# Designing a minibinder against a Eurotiomycetidae ketoreductase domain protein

The target is a ketoreductase (KR) domain-containing protein from Eurotiomycetidae, possibly just one domain of it.

Target sequence: MGGTEDGRKSVLITGCSPGGIGNSLAREFHRNGLRVFATARDAKTIEDLASIGVETLSLTVDDEKSVRQCFEDIKGKLGEKGLDYLVNNA

Starting minibinder: LSEAKIVHIDVPGSIDDDDSPEGKAMMKEFEEEIEKKSAEERVKIARSIQDLINILANSKNPDMQLLIKQLRPMLRYLKKVLRKRGISL

Folding the sequences together gives this model.
């Protein structure tokens, strides 16, 4: 069974608020066929990325509970494949 | 956070100049972090940086071209370190 069609390589990008290089990077990876998880402290600030199909999450990079929750959410979405790239832009 | 393929790359918000104190400091920090890694880890990082450059190379976005400009010296450093250990990428 061909599953989810999610054979794409995946990337998590931190610090994706509009106007920053992280936001531009998220858009670029998305256009190049990667599965993008874009984060900001408050995901509501990056609804522009969500509107084009980028997966968005809230992440406070210096809060261990926030980091664990974010990765658990991503792990749930990726299943056995795991995350391919992490870009720390924050 | 430690998946086997994960590349942790710090991306600055902007780069003023290749020779700027900020650019040189970032490269020095990268070199110090690489020094702590095993040869196997260095190979994985180098391959991941090459992959990122390849993905971004076709981008029309000038910010992506600036990021590539920062990534190329990092990759060159890794290749140099690996060659001293007899490893060619």
């Amino acid at each position: 069974m061909g599953g989810t069609e999610d054979g794409r390589k995946s990337v998590l990008i931190t610090g994706c608020s509009p106007g920053g290089i992280g936001n531009s990077l998220a858009r670029e990876f998305h256009r190049n066929g990667l599965r993008v998880f874009a984060t900001a402290r408050d995901a509501k600030t990056i609804e522009d990325l969500a509107s084009i199909g980028v997966e968005t999450l809230s992440l406070t990079v210096d809060d261990e509970k926030s980091v664990r929750q974010c990765f658990e959410d991503i792990k749930g979405k990726l299943g056995e494949k795991g995350l391919d790239y992490l870009v720390n832009n924050a | 956070l430690s998946e086997a393929k994960i590349v942790h790359i710090d991306v600055p918000g902007s780069i003023d100049d290749d020779d700027s104190p900020e650019g040189k400091a970032m490269m020095k920090e990268f070199e110090e972090e690489i020094e702590k890694k095993s040869a196997e880890e260095r190979v994985k990082i180098a391959r991941s940086i090459q992959d990122l450059i390849n993905i971004l190379a076709n981008s029309k976005n000038p910010d992506m071209q600036l990021l590539i400009k920062q990534l190329r010296p990092m990759l060159r450093y890794l290749k140099k370190v690996l060659r001293k250990r007899g490893i060619s990428l």

All structures and binding outcomes described here are computational predictions, not measurements.

## The N-terminal loop and first strand

The first mutant changes the binder by L1F, H8T and V81I, and ranks about the same as the starting design, which remains the current lead. Where L1 reaches only target F71, the larger F1 also meets target I74 and L83. However, T8 gives up the hydrogen bond from H8 to target N88, while position 81 stays clear of the target. A gain and a loss may be cancelling.

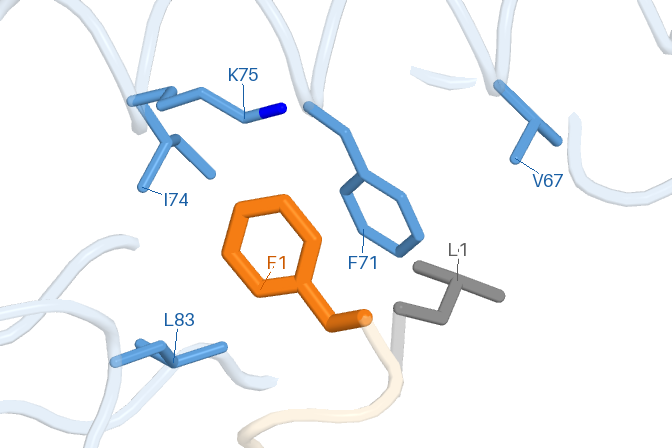
L1F near target F71, I74 and L83, with the old side chain gray, the new one orange and target residues blue. In every panel, a dashed line is a polar contact in that particular model; the text goes by what most predictions agree on, which may be fewer bonds.

Together, V7K, I9G and D10I are predicted to diminish binding, and no reliable pose emerges. In the current lead, V7 and I9 pair through their backbones with target L86 and N88, and D10 hydrogen-bonds to that same N88. Glycine may loosen this strand, and isoleucine cannot supply a polar side-chain bond.

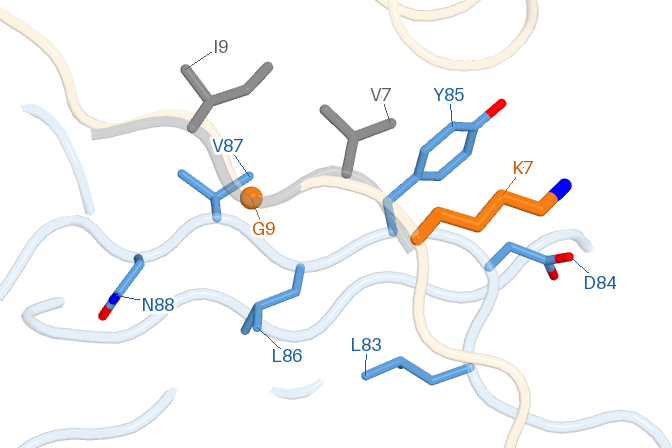
V7K and I9G beside target L83 through N88.

A mutant with V7A, P12E and I55P ranks far worse, again without a dependable pose. Binder I55 normally nestles against target F29, N32 and L34, and proline there probably disrupts the binder's second helix. Alanine also favors strands less than valine does. P12 has no lasting target contact to lose.

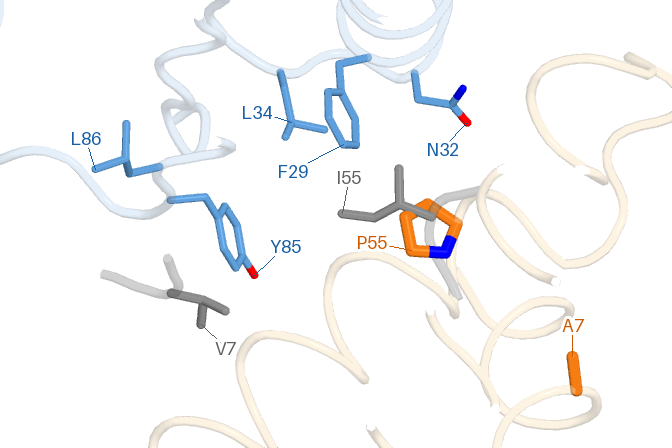
I55P and V7A, laid onto the earlier pose, near target F29, N32, L34, Y85 and L86.

## The helical face and the strand pairing

S59P with L67V is predicted to boost binding, and this mutant becomes the current lead. P59 drops the serine's hydrogen bond to target E28, but binder N58 picks up that partner. In the third helix, V67 touches target I21 as well as L25, the leucine's only contact. A stiffer loop or a closer helical fit could be responsible.

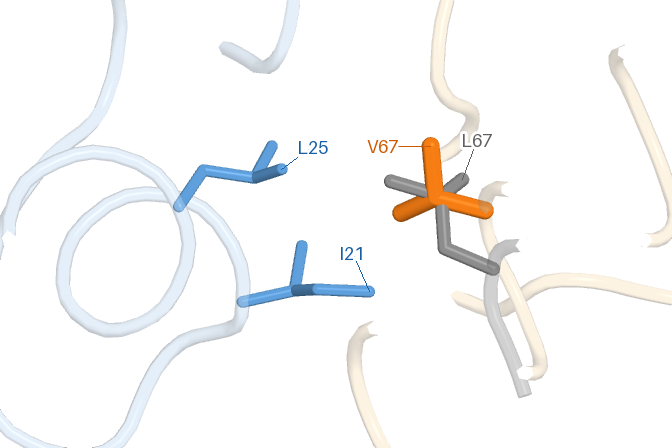
L67V facing target I21 and L25.

Adding I6T and I9V gives a better predicted binder, so both are carried forward. T6 keeps the isoleucine's contacts with target L83, Y85 and L86 and adds a hydrogen bond to the L83 backbone. V9 preserves the pairing with target L86 and N88. Threonine seems well suited here, offering a branched shape and a hydroxyl, though its effect is not isolated.

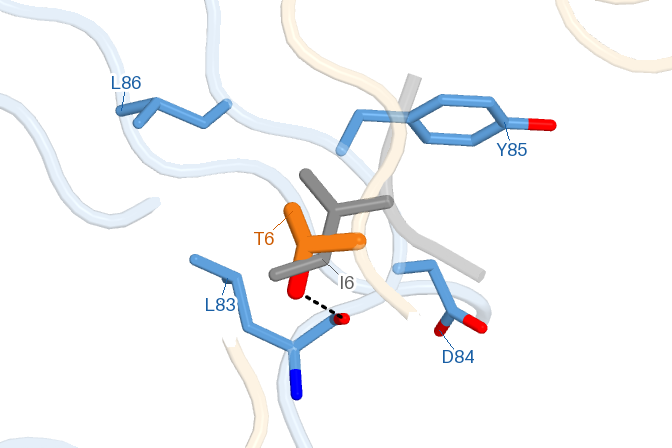
I6T alongside target L83, D84, Y85 and L86.

The mutant combining T6D and V67I is predicted to bind far worse. D6 forms a backbone bond with target D84, but loses the threonine's contacts and sets a negative charge beside that aspartate. I67 reaches target I21 and L25, whereas V67 now contacts only L25. Repulsion and lost packing at position 6 are plausible causes.

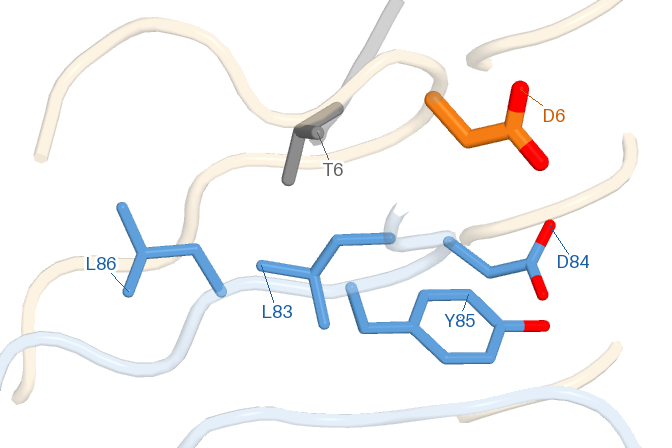
T6D next to target L83, D84, Y85 and L86.

V11T, G13S and R42Q yield a much poorer predicted binder whose placement is uncertain. In the current lead, V11 bonds through its backbone to target N88, G13 grazes target I21 and N89, and R42 makes no persistent contact. The strand's end may need a nonpolar side chain followed by a flexible turn.

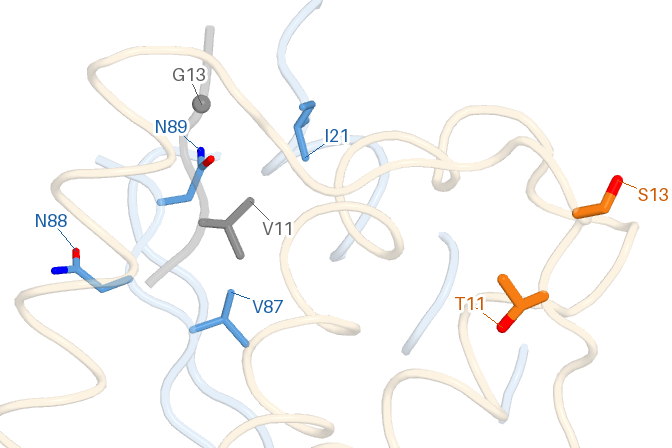
V11T and G13S, overlaid on the earlier pose, near target I21, V87, N88 and N89.

With S48I, N58L and L66R, the design ranks far worse and has no trustworthy pose. Leucine cannot reproduce the hydrogen bond from N58 to target E28. Isoleucine may also crowd target Y85, which S48 only brushes. L66 has no regular target partner.

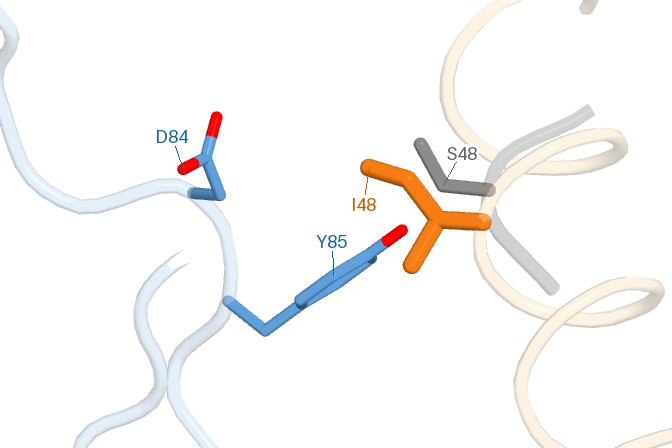
S48I, placed on the earlier pose, beside target D84 and Y85.

L56W and M64F are predicted to diminish binding sharply, leaving the pose unresolved. Binder L56 lies against target L25, E28 and F29, and M64 against target S24, L25 and E28. Rigid aromatic rings are probably too bulky for this closely fitted helical surface.

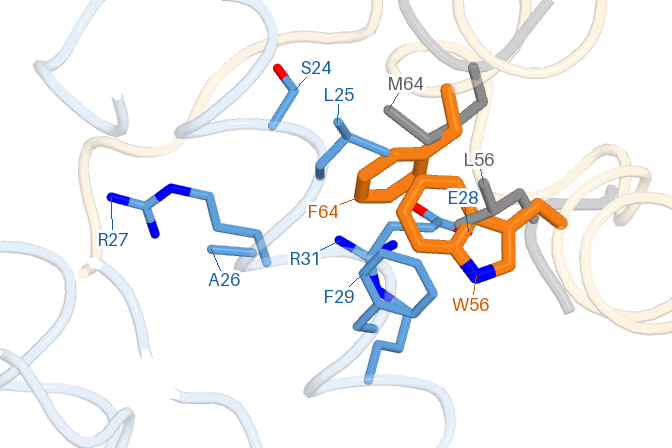
L56W and M64F, laid onto the earlier pose, along target S24 through F29 and R31.

## Around target F71, I21 and E28

The L1D, E3L and V9T mutant ranks far worse. D1 loses the leucine's faint contact with target F71 and K75, while L3 touches F71 just as E3 did. T9 still pairs with target N88 but no longer with L86, and binder T6, V7 and V11 also lose hydrogen bonds to the target backbone. This suggests a fraying strand, perhaps because position 9 needs to be nonpolar.

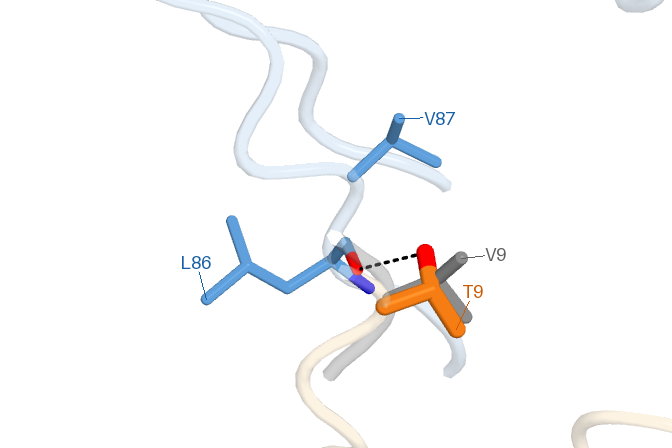
V9T beside target L86 and V87.

S2Q paired with V67I is predicted to bind worse. Q2 reaches target G82, where serine had no contact, and I67 again adds target I21. These gains do not explain the decline. The milder drop than with T6D and V67I does hint that T6D contributed to that earlier loss.

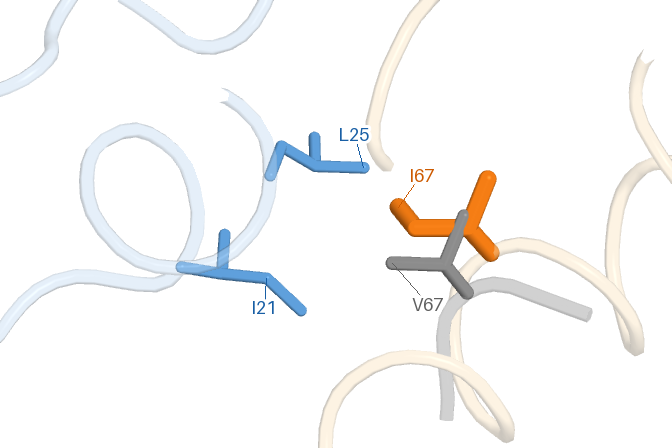
V67I opposite target I21 and L25.

S48Y and N58H make a far poorer predicted binder, with no convincing pose. Tyrosine puts a large ring where serine skims target Y85, and histidine may not match the asparagine's geometry at target E28. Both mutants that enlarge position 48 also replace N58, so the two effects cannot be separated.

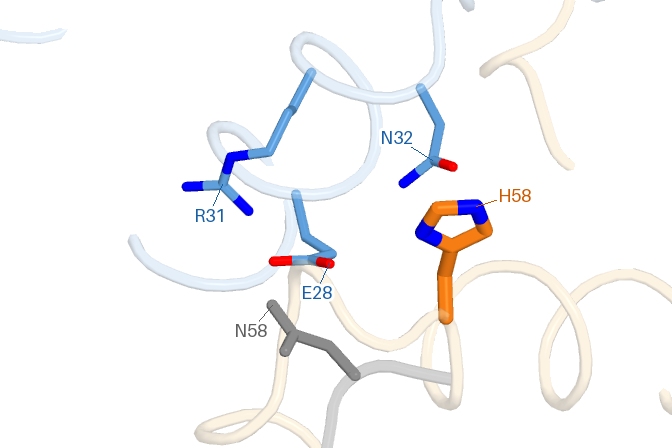
N58H, overlaid on the earlier pose, near target E28, R31 and N32.

L1Q with D63G is predicted to diminish binding. D63 rests against target I21 and hydrogen-bonds to target S24; glycine does neither and may destabilize the helix. Binder L56 also slips off target L25 and E28, and Q1 loses the leucine's light hold near target F71.

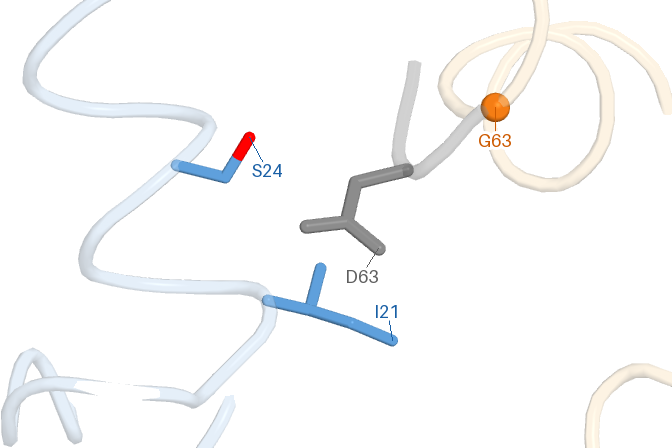
D63G by target I21 and S24.

The mutant carrying E3K and D63N also ranks worse. K3 leaves target F71, which E3 touched. N63 retains target I21 and the bond to target S24, but fits less closely against that serine, and binder N61 loses its bond to target E28. Both mutations remove negative charge, though the contacts do not show whether that matters.

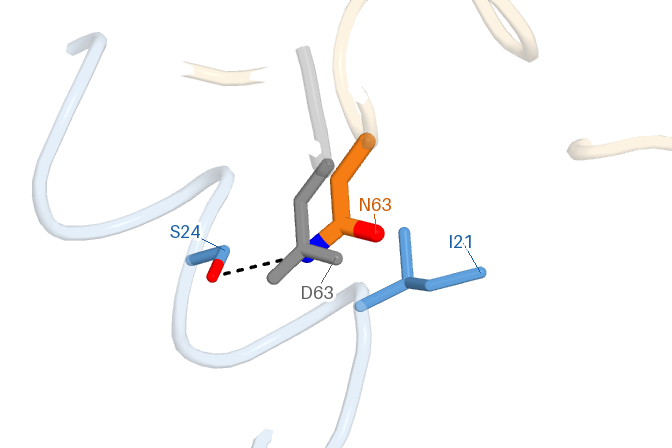
D63N near target I21 and S24.

Introducing E3F and V67A is predicted to diminish binding greatly. F3 keeps target F71 and adds target L83, but binder T6 loses its packing against target L83 and Y85. A67 hardly reaches target L25, which valine contacts steadily. The ring may displace T6, and alanine is probably too small.

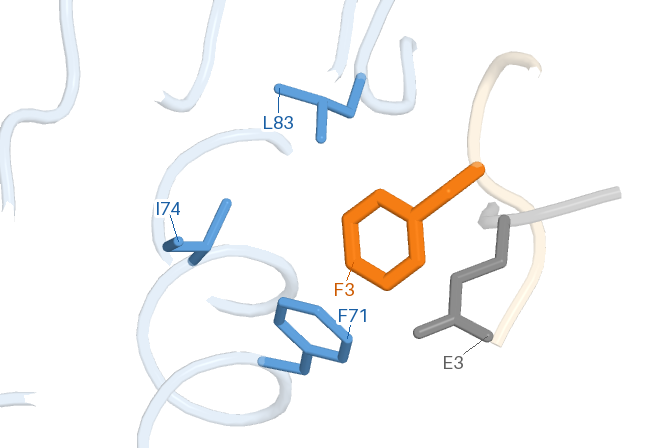
E3F among target F71, I74 and L83.

## Around target Y85

G13P and L52M produce a poorer predicted binder. M52 contacts target F29 and Y85 just as leucine does, while P13 loses the glycine's slight contact with target I21 and N89. Binder I55 and N61 also lose hydrogen bonds to target N32 and E28, respectively, suggesting a small shift across the interface.

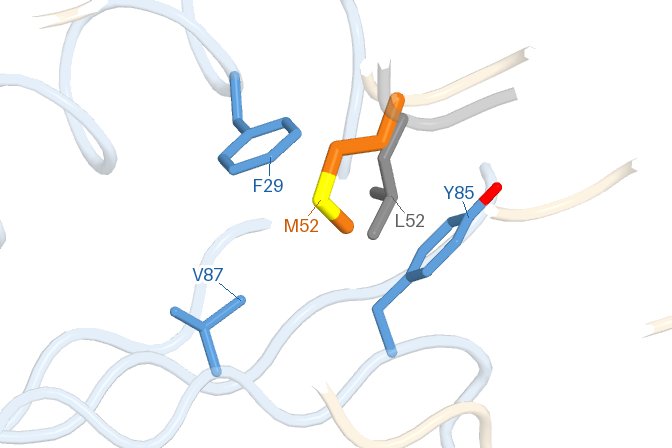
L52M near target F29, Y85 and V87.

The T6N and D51W mutant is predicted to bind far worse. W51 spreads over target K9, L34 and Y85, much more than D51 covers, but binder I55 loses its packing against target N32. N6 keeps target Y85 and, like D6, forms a backbone bond with target D84 while giving up the threonine's contacts with target L83 and L86. Since asparagine is neutral, shape may matter here as well as charge.

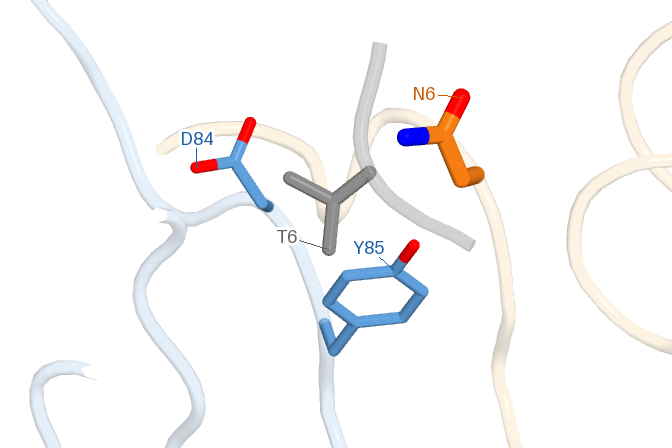
T6N beside target D84 and Y85, with the old binder laid onto the new pose.

The combination of L1F, S48A and M74Q ranks better and becomes the current lead. F1 settles against target F71, K75 and L83, firming up the leucine's marginal contact. A48 sits against target Y85 more fully than serine did, and position 74 stays off the interface. Better nonpolar packing is a likely reason, but L1F also appeared in a mutant that ranked about the same, so it cannot take sole credit.

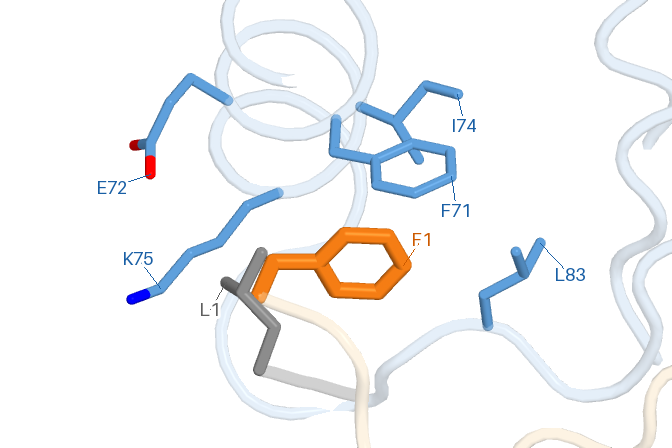
L1F near target F71, E72, I74, K75 and L83.

## The whole interface

The best design carries L1F, I6T, I9V, S48A, S59P, L67V and M74Q. It ranks far better than the start, and its interface is predicted with confidence.

Final minibinder: FSEAKTVHVDVPGSIDDDDSPEGKAMMKEFEEEIEKKSAEERVKIARAIQDLINILANPKNPDMQLVIKQLRPQLRYLKKVLRKRGISL

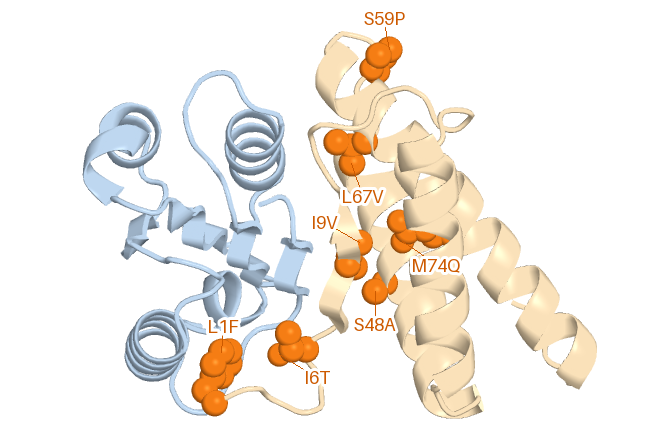
The final complex, with the target pale blue, the binder pale orange and side chains that differ from the start as orange spheres.

The predictions favor a binder strand that pairs with target D84, L86 and N88, with valines at binder positions 7, 9 and 11, a polar D10 for target N88 and glycine at 13. Ahead of it, T6 supplies both packing and a bond to the target L83 backbone, K5 forms a salt bridge with target D84, and an aromatic F1 covers target F71.

On the helices, they favor medium-sized nonpolar side chains, binder L52, I55, L56, M64 and V67, over target L25 and F29, with a small A48 against target Y85. Polar groups line the rim: binder N58 and N61 bond to target E28, D63 to target S24, and D51 to target Y85.

Although the mutations were never tested singly, the predictions argue against glycine or threonine in the middle of the strand, proline at 55, aspartate or asparagine at 6, bulky residues at 48, 51, 56 or 64, and replacing N58 or D63. Extra contacts alone are a poor guide: preserving the strand pairing and the close helical fit appears to matter more.